# Nanobody variants against 1-acyl-sn-glycerol-3-phosphate acyltransferase

The target was 1-acyl-sn-glycerol-3-phosphate acyltransferase from Verrucomicrobiota.

Target sequence: MRPWYAVARALVKVVLRLCFRLQGEGNERVPGGGLLLVSNHASYLDPLAVGSVVPREIYYLARRSLFRGPMAGLLTSVNTIPTAREHPEPAALRKILGLLTEGHGVLIFPEGTRSADGKLQSAEPGAGFLAAQAQVPILPVRVFGSFEALSRSSRFPRLAPIRVAVGSPYQPRPMRDGETKKEYYRSLAEEMMRRIGELR

Starting nanobody (VHH), numbered sequentially along the chain: QLQLQESGPGLVKPSETLSLTCTVSGGSVQTPGIYDGWIRQPPGKGLEWIGHILDNVVTTYEPSLENRVTISVDTSKNQFSLKLSSVTAADTAVYYCARYDLKTDSYHRGQGTLVTVSS

Computed backbone of the complex, before any changes:
């Protein structure tokens, strides 16, 4: 872990512990190597919460519009990749696949956008495409309380506890005989959301 | 050597559907990790992205066109297509089909075809 990343992670962790009583479970199950971390998404706080609990460097995605002025340098310095609004552009997707094959962890939100009501949503097929192409372990992660703390519709954070549950890594299944790519990608994405939903 | 060739009517009446086909040669529409899509250039303006399809599964469209555009793939003919409904004079442009290959980081574009929307 690069020293600057470790410092930034520690600072964010302290803030989240003080303001939102951040707790993490299962972080001992985080493997090394190429890793696709998949999490539900209900708050701006979700990438920060996951990154604070996960005991390794991981890469994040953020809207390209945030990469302006000094913020661009800061986001880049903590492994954040600029992307289009809801879907990575082809160049960004290629970078994500390259990072996974080079042995890095990448955090995605298979739902594609933050939940409007705090409930789990259906996954986008693009998440299934990433799993199918990368063939790295998938790590389900579930964030609790972040919707209540800072939902997409809220202007101000609230003092609500945030908890991050880290599941067990698994391998994406191979494509079956006679299965279409559409069915396969959808099935992989649905499995991500099922395993996220099972976390307590 | 991959080649992309646009085909379709050069003149479309207002309110009708613009329909273009891109024929792929020297490659396949079924190659994994492929974006196939469409861009256009209205007269006197820059290039505008219309949309694309990843791996024949994941479509993404320009938000302002989303309600009028469909991109589809015909694997039996090794073609992909554009349909743009309810056209107006503002849709007059040179239309290009394009391909991006994630694995090789390569970009290919057709020669373009002018489509004029006029009565």
């Amino acid at each position: 872990m690069r020293p600057w990343y470790a410092v930034a992670r520690a600072l964010v962790k302290v803030v989240l512990r003080l303001c939102f009583r951040l707790q993490g479970e299962g972080n001992e199950r985080v493997p090394g190597g190429g890793l696709l971390l998949v999490s539900n998404h209900a708050s701006y706080l979700d990438p920060l919460a996951v990154g604070s609990v996960v005991p390794r460097e991981i890469y994040y995605l953020a809207r390209r519009s945030l990469f302006r002025g000094p913020m661009a340098g800061l986001l880049t310095s903590v492994n954040t990749i600029p992307t289009a609004r809801e879907h990575p552009e082809p160049a960004a997707l290629r970078k994500i696949l390259g990072l996974l094959t080079e042995g890095h962890g990448v955090l995605i939100f298979p739902e594609g956008t933050r939940s409007a009501d705090g409930k789990l949503q259906s996954a986008e097929p693009g998440a299934g495409f990433l799993a199918a192409q990368a063939q790295v372990p998938i790590l389900p992660v579930r964030v609790f309380g972040s919707f209540e703390a800072l939902s997409r519709s809220s202007r101000f954070p609230r003092l609500a506890p945030i908890r991050v549950a880290v599941g067990s890594p698994y391998q994406p299944r191979p494509m079956r005989d006679g299965e279409t790519k559409k069915e396969y990608y959808r099935s992989l994405a649905e499995e991500m959301m099922r395993r996220i939903g099972e976390l307590r | 050597q991959l080649q992309l060739q646009e085909s379709g009517p050069g003149l479309v009446k207002p309110s009708e559907t613009l329909s273009l086909t891109c024929t792929v040669s020297g490659g396949s529409v079924q190659t994994p990790g492929i974006y196939d899509g469409w861009i256009r250039q209205p007269p006197g303006k820059g290039l505008e992205w219309i949309g694309h399809i990843l791996d024949n599964v994941v479509t993404t469209y320009e938000p302002s066109l989303e309600n009028r555009v469909t991109i589809s793939v015909d694997t039996s003919k090794n073609q992909f297509s554009l349909k743009l409904s309810s056209v107006t004079a503002a849709d007059t442009a040179v239309y290009y089909c394009a391909r991006y290959d994630l694995k090789t980081d390569s970009y290919h574009r057709g020669q373009g075809t002018l489509v004029t929307v006029s009565s």

All structures were computer models, and the effects on binding were predicted from their interfaces rather than measured.

## Trial 1: Y100->F

The replacement Y100->F, in the binder's CDR3, was predicted to be very harmful compared with the starting design. The tyrosine had rested against P90, in a target helix, whereas the phenylalanine variant could not be placed reliably on the target. Phenylalanine keeps the ring and lacks only the hydroxyl, so the polar tip may have mattered, although the contact with P90 did not explain why.

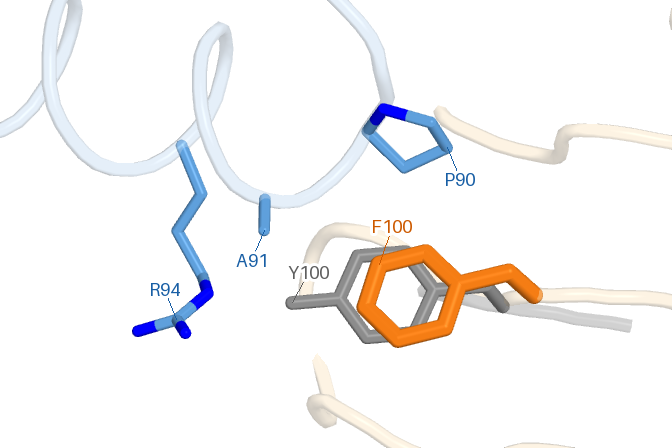
Y100->F near target P90, A91 and R94, with the old side chain in gray, the new one in orange and the target's residues in blue. Throughout, dashed lines are the polar contacts of just the one model drawn; the text follows the consensus of the predictions, so the two can differ.

## Trial 2: Y35->H

With Y35->H in CDR1, the modelled interaction got much weaker. Binder Y35 had lain against target P90 and L93, and with histidine there was no dependable binding arrangement. The smaller, more polar ring was probably a poor cover for these nonpolar side chains.

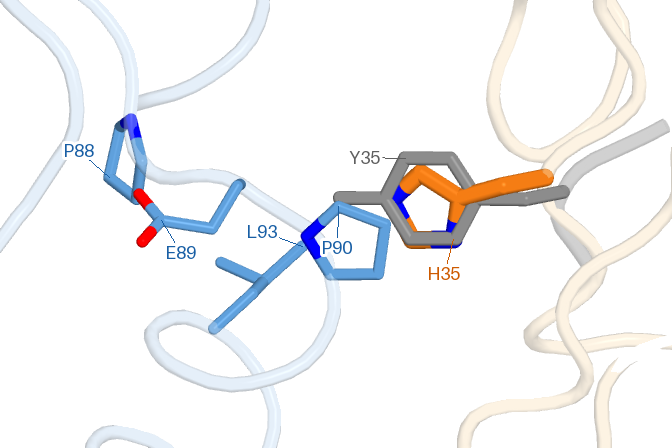
The Y35->H replacement beside target P88, E89, P90 and L93.

## Trial 3: Y100->E

Y100->E ranked lower than the current lead, which was still the starting design. Glutamate put a flexible, charged chain in place of the ring that had met target P90, and the binder's position became uncertain. The penalty was smaller than for phenylalanine, which hinted that a polar end had some value here but was not enough on its own.

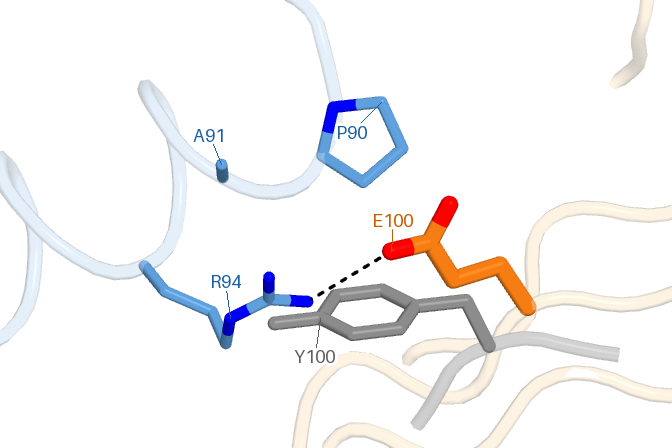
Y100->E, shown with P90, A91 and R94 of the target.

## Trial 4: D55->E

In CDR2, D55->E was predicted to destabilize the complex severely. The aspartate had formed a salt bridge with target K181 and a hydrogen bond to target Y185, while sitting against the rings of F129 and Y185. The variant yielded no trustworthy model of the complex. Since glutamate has the same charge, its extra methylene was the likely problem, perhaps carrying the carboxylate beyond the spot where it could meet both polar partners.

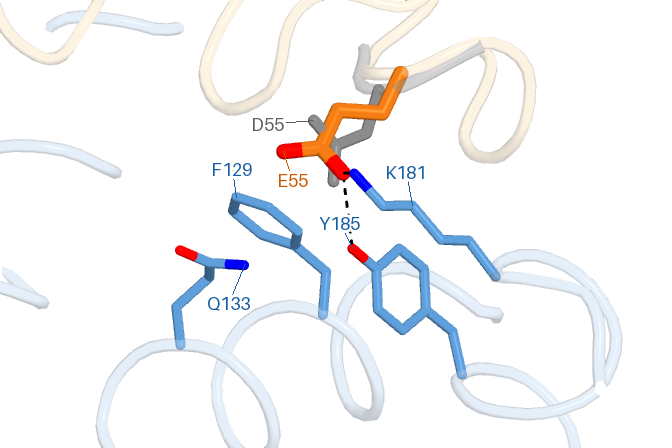
D55->E among target residues F129, Q133, K181 and Y185.

## Trial 5: K103->G

The CDR3 replacement K103->G was predicted to be harmless, ranking about level with the current lead, and was not carried forward. Binder K103 had made a backbone hydrogen bond with target R94, whereas glycine only grazed that residue. The lysine side chain therefore seemed to contribute little, and the hydrogen bond at this position appeared dispensable too.

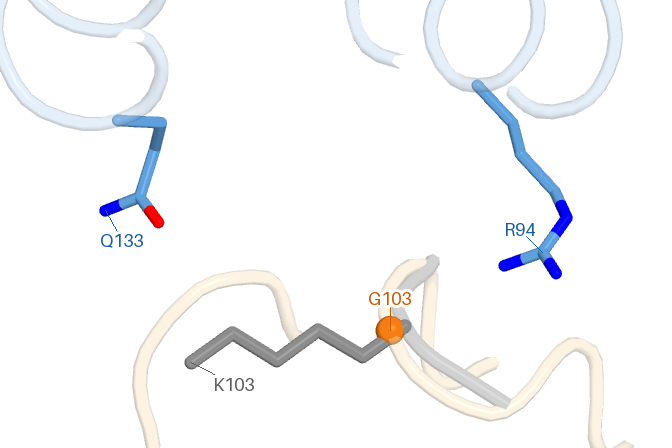
A close view of K103->G with target R94 and Q133.

## Trial 6: Y100->V

Y100->V ranked far lower than the current lead. Tyrosine had made contact with target P90, but with valine the binder found no convincing placement. Short and branched, valine offers neither a broad ring nor a polar end, and either loss could have contributed.

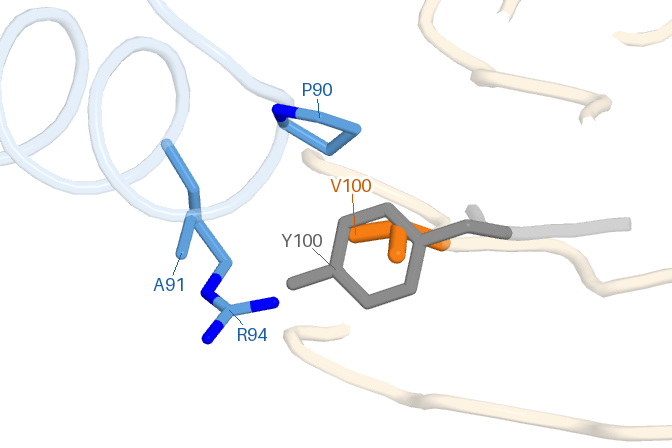
Target P90, A91 and R94 around the Y100->V replacement.

## Trial 7: L54->Y

The modelled interaction became much weaker when CDR2 carried L54->Y. Leucine had made a hydrophobic contact with target F129, and the tyrosine variant could not be positioned with any certainty. Aromatic rings often pair well, but a longer, stiffer side chain ending in a hydroxyl may not have fitted the space that leucine occupied.

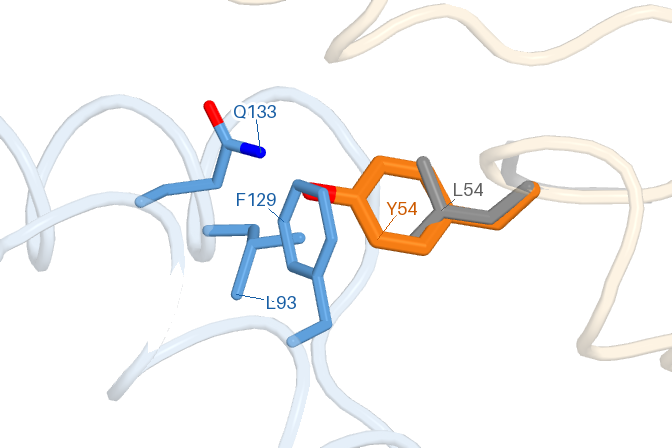
The L54->Y variant laid onto the earlier design's pose, with target L93, F129 and Q133.

## Trial 8: D101->E

D101->E, in CDR3, left the ranking essentially unchanged and was not kept. Neither aspartate nor glutamate touched the target consistently. The same lengthening had been costly at binder position 55, so the tolerance here probably reflected the lack of a target partner demanding a precise fit.

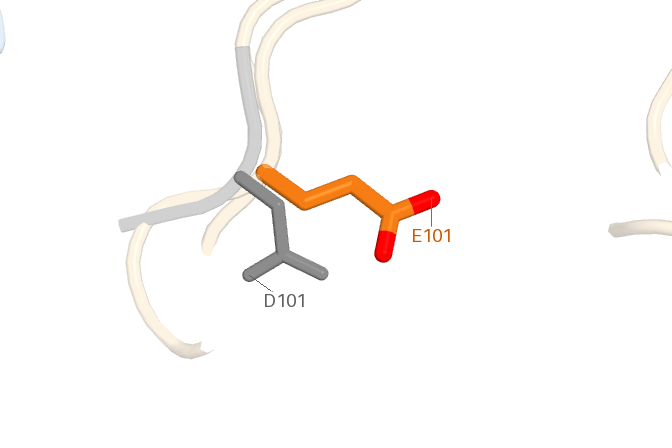
D101->E, with no target residue near enough to be drawn.

## Trial 9: V58->N

V58->N, in CDR2, was predicted to be highly harmful. Valine had nestled against target P125 and G126, and the asparagine variant lacked a reliable bound structure. Asparagine is close to valine in size, which suggested that polarity was at fault: an amide is costly to remove from water unless it finds hydrogen bonds, and a proline ring offers none.

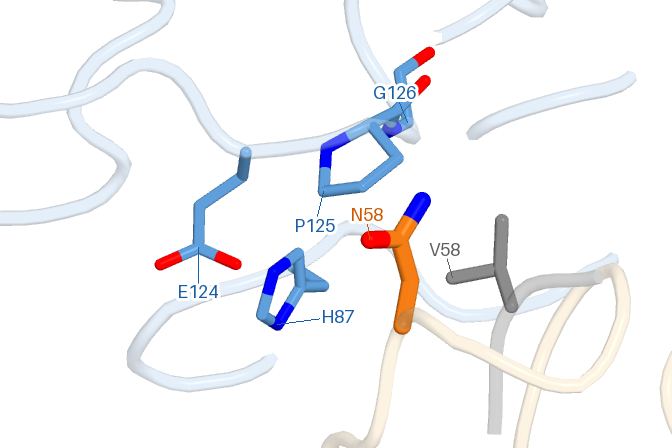
V58->N next to target H87, E124, P125 and G126.

## Trial 10: L102->V

A large destabilization of the complex was predicted for L102->V in CDR3. The leucine had reached target P90, L93, R94 and F129, and had also made a backbone hydrogen bond with R94. With valine, the binding mode was unresolved. Being a carbon shorter, valine may have been unable to span the gap between the target helix bearing L93 and the one bearing F129.

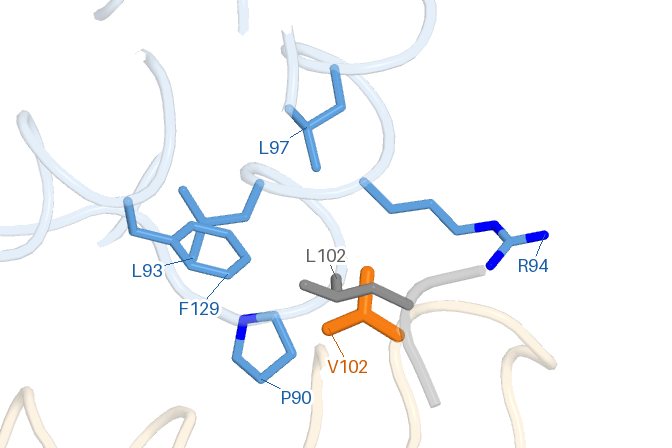
L102->V amid target P90, L93, R94, L97 and F129.

## Trial 11: L102->A

L102->A also ranked far lower, leaving the starting design as the current lead. Only a methyl group remained of the side chain that had touched target P90, L93, R94 and F129, and no credible complex emerged. Together with the valine result, this suggested that the site needed leucine's reach and volume as well as its hydrophobicity.

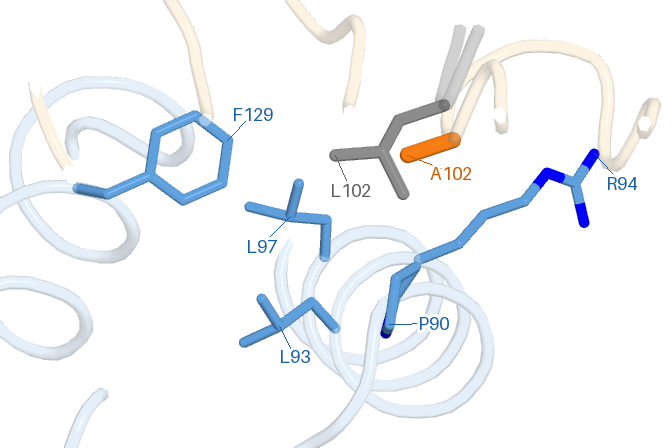
L102->A, drawn with target residues P90, L93, R94, L97 and F129.

## Trial 12: D105->G

With D105->G in CDR3, the modelled interaction got stronger, and the variant became the current lead. Aspartate had leaned on target R94, while glycine hardly reached it. Elsewhere, binder Y100 gained contacts with target A91 and R94, and binder L102 lost its contact with target P90.

An acid beside an arginine can look favorable, but the aspartate had shown no salt bridge. Removing its side chain may have given the loop the room or flexibility to settle Y100 against the target helix.

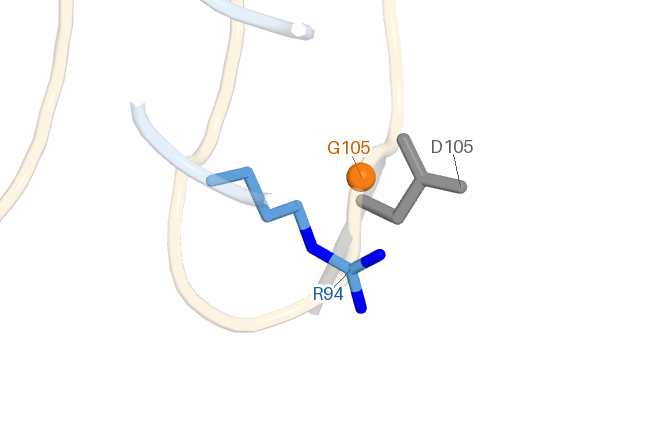
The D105->G replacement beside target R94.

## Trial 13: G105->A

G105->A ranked lower than the new lead, so glycine stayed. Alanine restored the packing against target R94 that glycine had largely given up. Binder Y100 lost target A91 and R94, binder L102 regained target P90, and binder T60 lost its contact with target H87.

This largely reversed the shifts of the previous trial. Because a neutral methyl group was enough to do so, glycine's advantage probably came from its small size or backbone freedom more than from the removal of a charge.

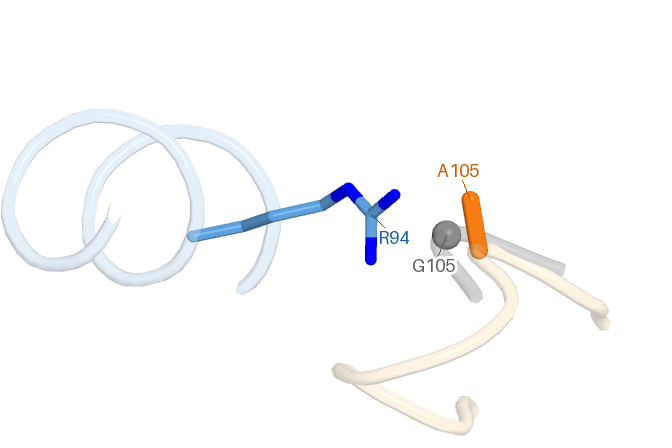
G105->A, shown with R94 of the target.

## Trial 14: L54->Y

L54->Y, now made in the lead carrying G105, was again predicted to be very harmful. The leucine had still been in contact with target F129, and tyrosine once more left the binder without a well-defined placement. The change in CDR3 had apparently done nothing to accommodate a larger residue in this part of CDR2.

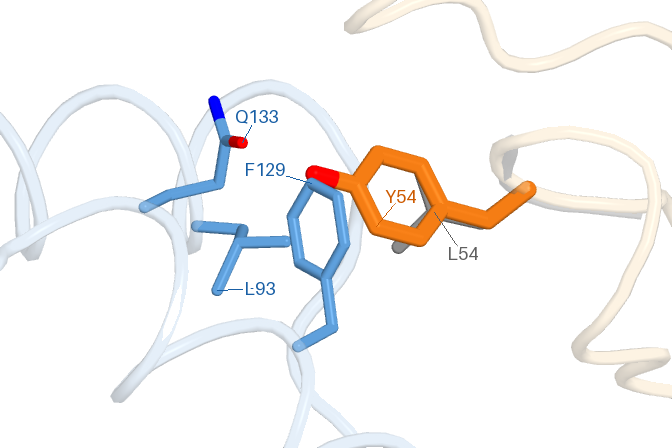
Target L93, F129 and Q133 with the L54->Y variant superimposed on the earlier design's pose.

## Trial 15: L102->V

Repeating L102->V in the current lead made the modelled interaction much weaker. Here leucine no longer touched target P90, but it still met L93, R94 and F129 and kept its backbone hydrogen bond with R94. The valine variant gave no dependable structure for the complex. Leucine's value thus seemed to lie in those remaining contacts more than in P90.

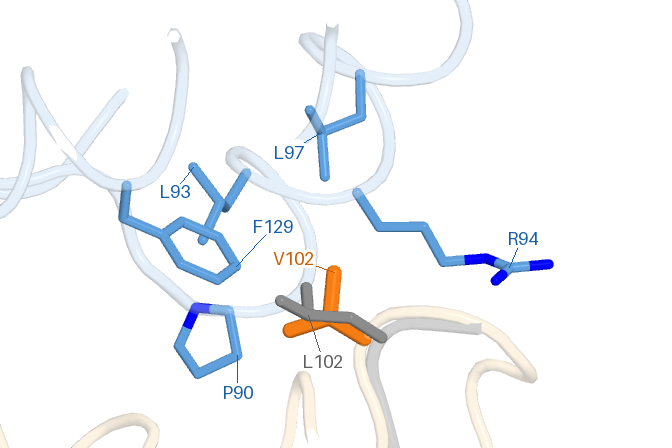
A close view of L102->V with target P90, L93, R94, L97 and F129.

## Trial 16: Y100->W

Y100->W was predicted to destabilize the complex greatly. By this stage the tyrosine lay against target P90, A91 and R94, and with tryptophan it was unclear how the binder would sit. The indole is bulkier and has no hydroxyl. As phenylalanine, glutamate and valine had also ranked lower, the position appeared to favor tyrosine's particular combination of a single ring and a polar tip.

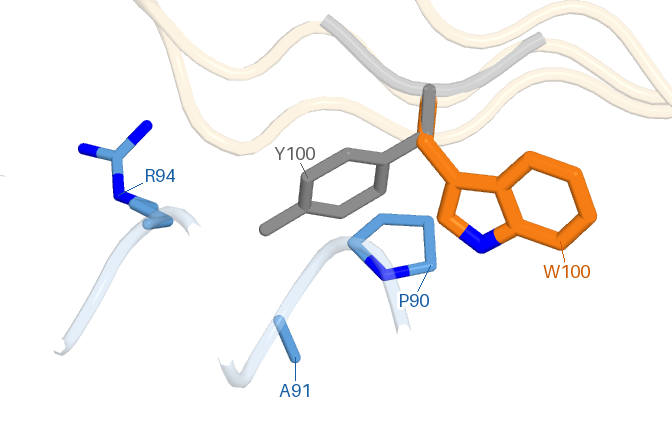
Y100->W alongside target P90, A91 and R94.

## Trial 17: V58->I

The CDR2 replacement V58->I was predicted to be helpful and was carried forward with G105. In the preceding lead, valine had touched target P125; isoleucine kept that contact and also reached target F129. It retains valine's branching and adds one carbon, which probably extended the hydrophobic packing without disturbing the backbone. The poor result with asparagine fitted the same preference for a nonpolar side chain.

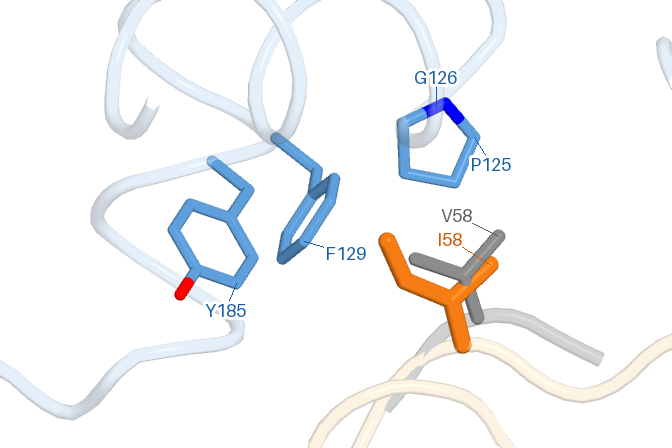
V58->I near target P125, G126, F129 and Y185.

## Trial 18: L102->V

Made in the lead carrying both I58 and G105, L102->V ranked far lower and was not kept. This time the variant's contacts could be compared. Valine retained the packing with target L93 and R94 and the backbone hydrogen bond with R94, but no longer reached target F129.

Other binder residues shifted too: I58 lost target F129, Y100 lost target R94, and D55 lost its salt bridge with target K181. A backbone hydrogen bond gained between binder Q30 and target K181 did not compensate. Leucine's reach to F129 may therefore have helped to hold both CDR2 and CDR3 in place.

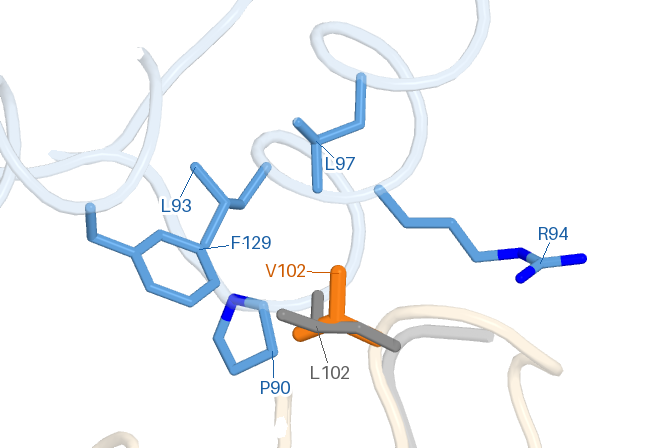
Target P90, L93, R94, L97 and F129 surrounding L102->V.

## The highest-ranked design

The best design overall was the lead from trial 17, which differed from the start by V58->I and D105->G. It ranked far higher than the starting design, although its interface was predicted with only moderate confidence.

Final sequence: QLQLQESGPGLVKPSETLSLTCTVSGGSVQTPGIYDGWIRQPPGKGLEWIGHILDNVITTYEPSLENRVTISVDTSKNQFSLKLSSVTAADTAVYYCARYDLKTGSYHRGQGTLVTVSS

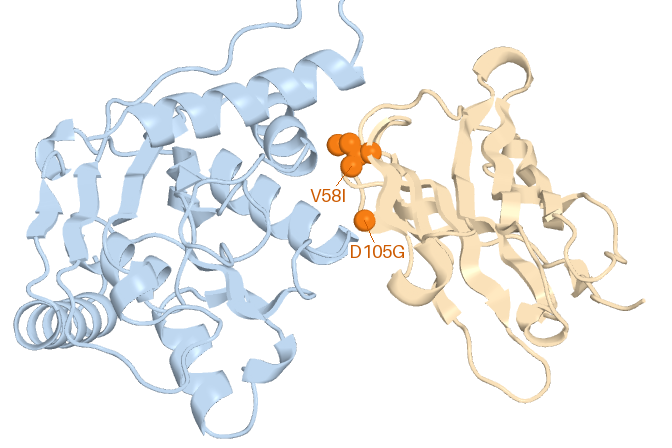
The whole final complex, with the target in pale blue, the binder in pale orange and the side chains that differ from the start as orange spheres.

## What the predictions favored against this target

The predictions favored closely fitted hydrophobic side chains around target F129. On the binder, these were leucine at 54, isoleucine at 58 and leucine at 102, which also bridged to target L93 and R94. Tyrosines at binder positions 35 and 100 covered the helical surface around target P90. At binder position 55, the short acid aspartate was preferred, pairing with target K181 and Y185.

In CDR3, glycine was favored at 105, probably because it let Y100 lie more fully against the target. Binder positions 101 and 103 each tolerated the one replacement tried. In the final model, binder H52 touched target P90, binder V57 touched target K182 and Y185, and binder T104 made a backbone hydrogen bond with target R94, but these positions were never varied.

The predictions argued against shortening the binder's L102, lengthening D55, putting a bulky aromatic at 54 or a polar amide at 58, exchanging Y35 for histidine, or restoring a side chain at 105. They also disfavored every alternative tried for Y100, even one as similar as phenylalanine.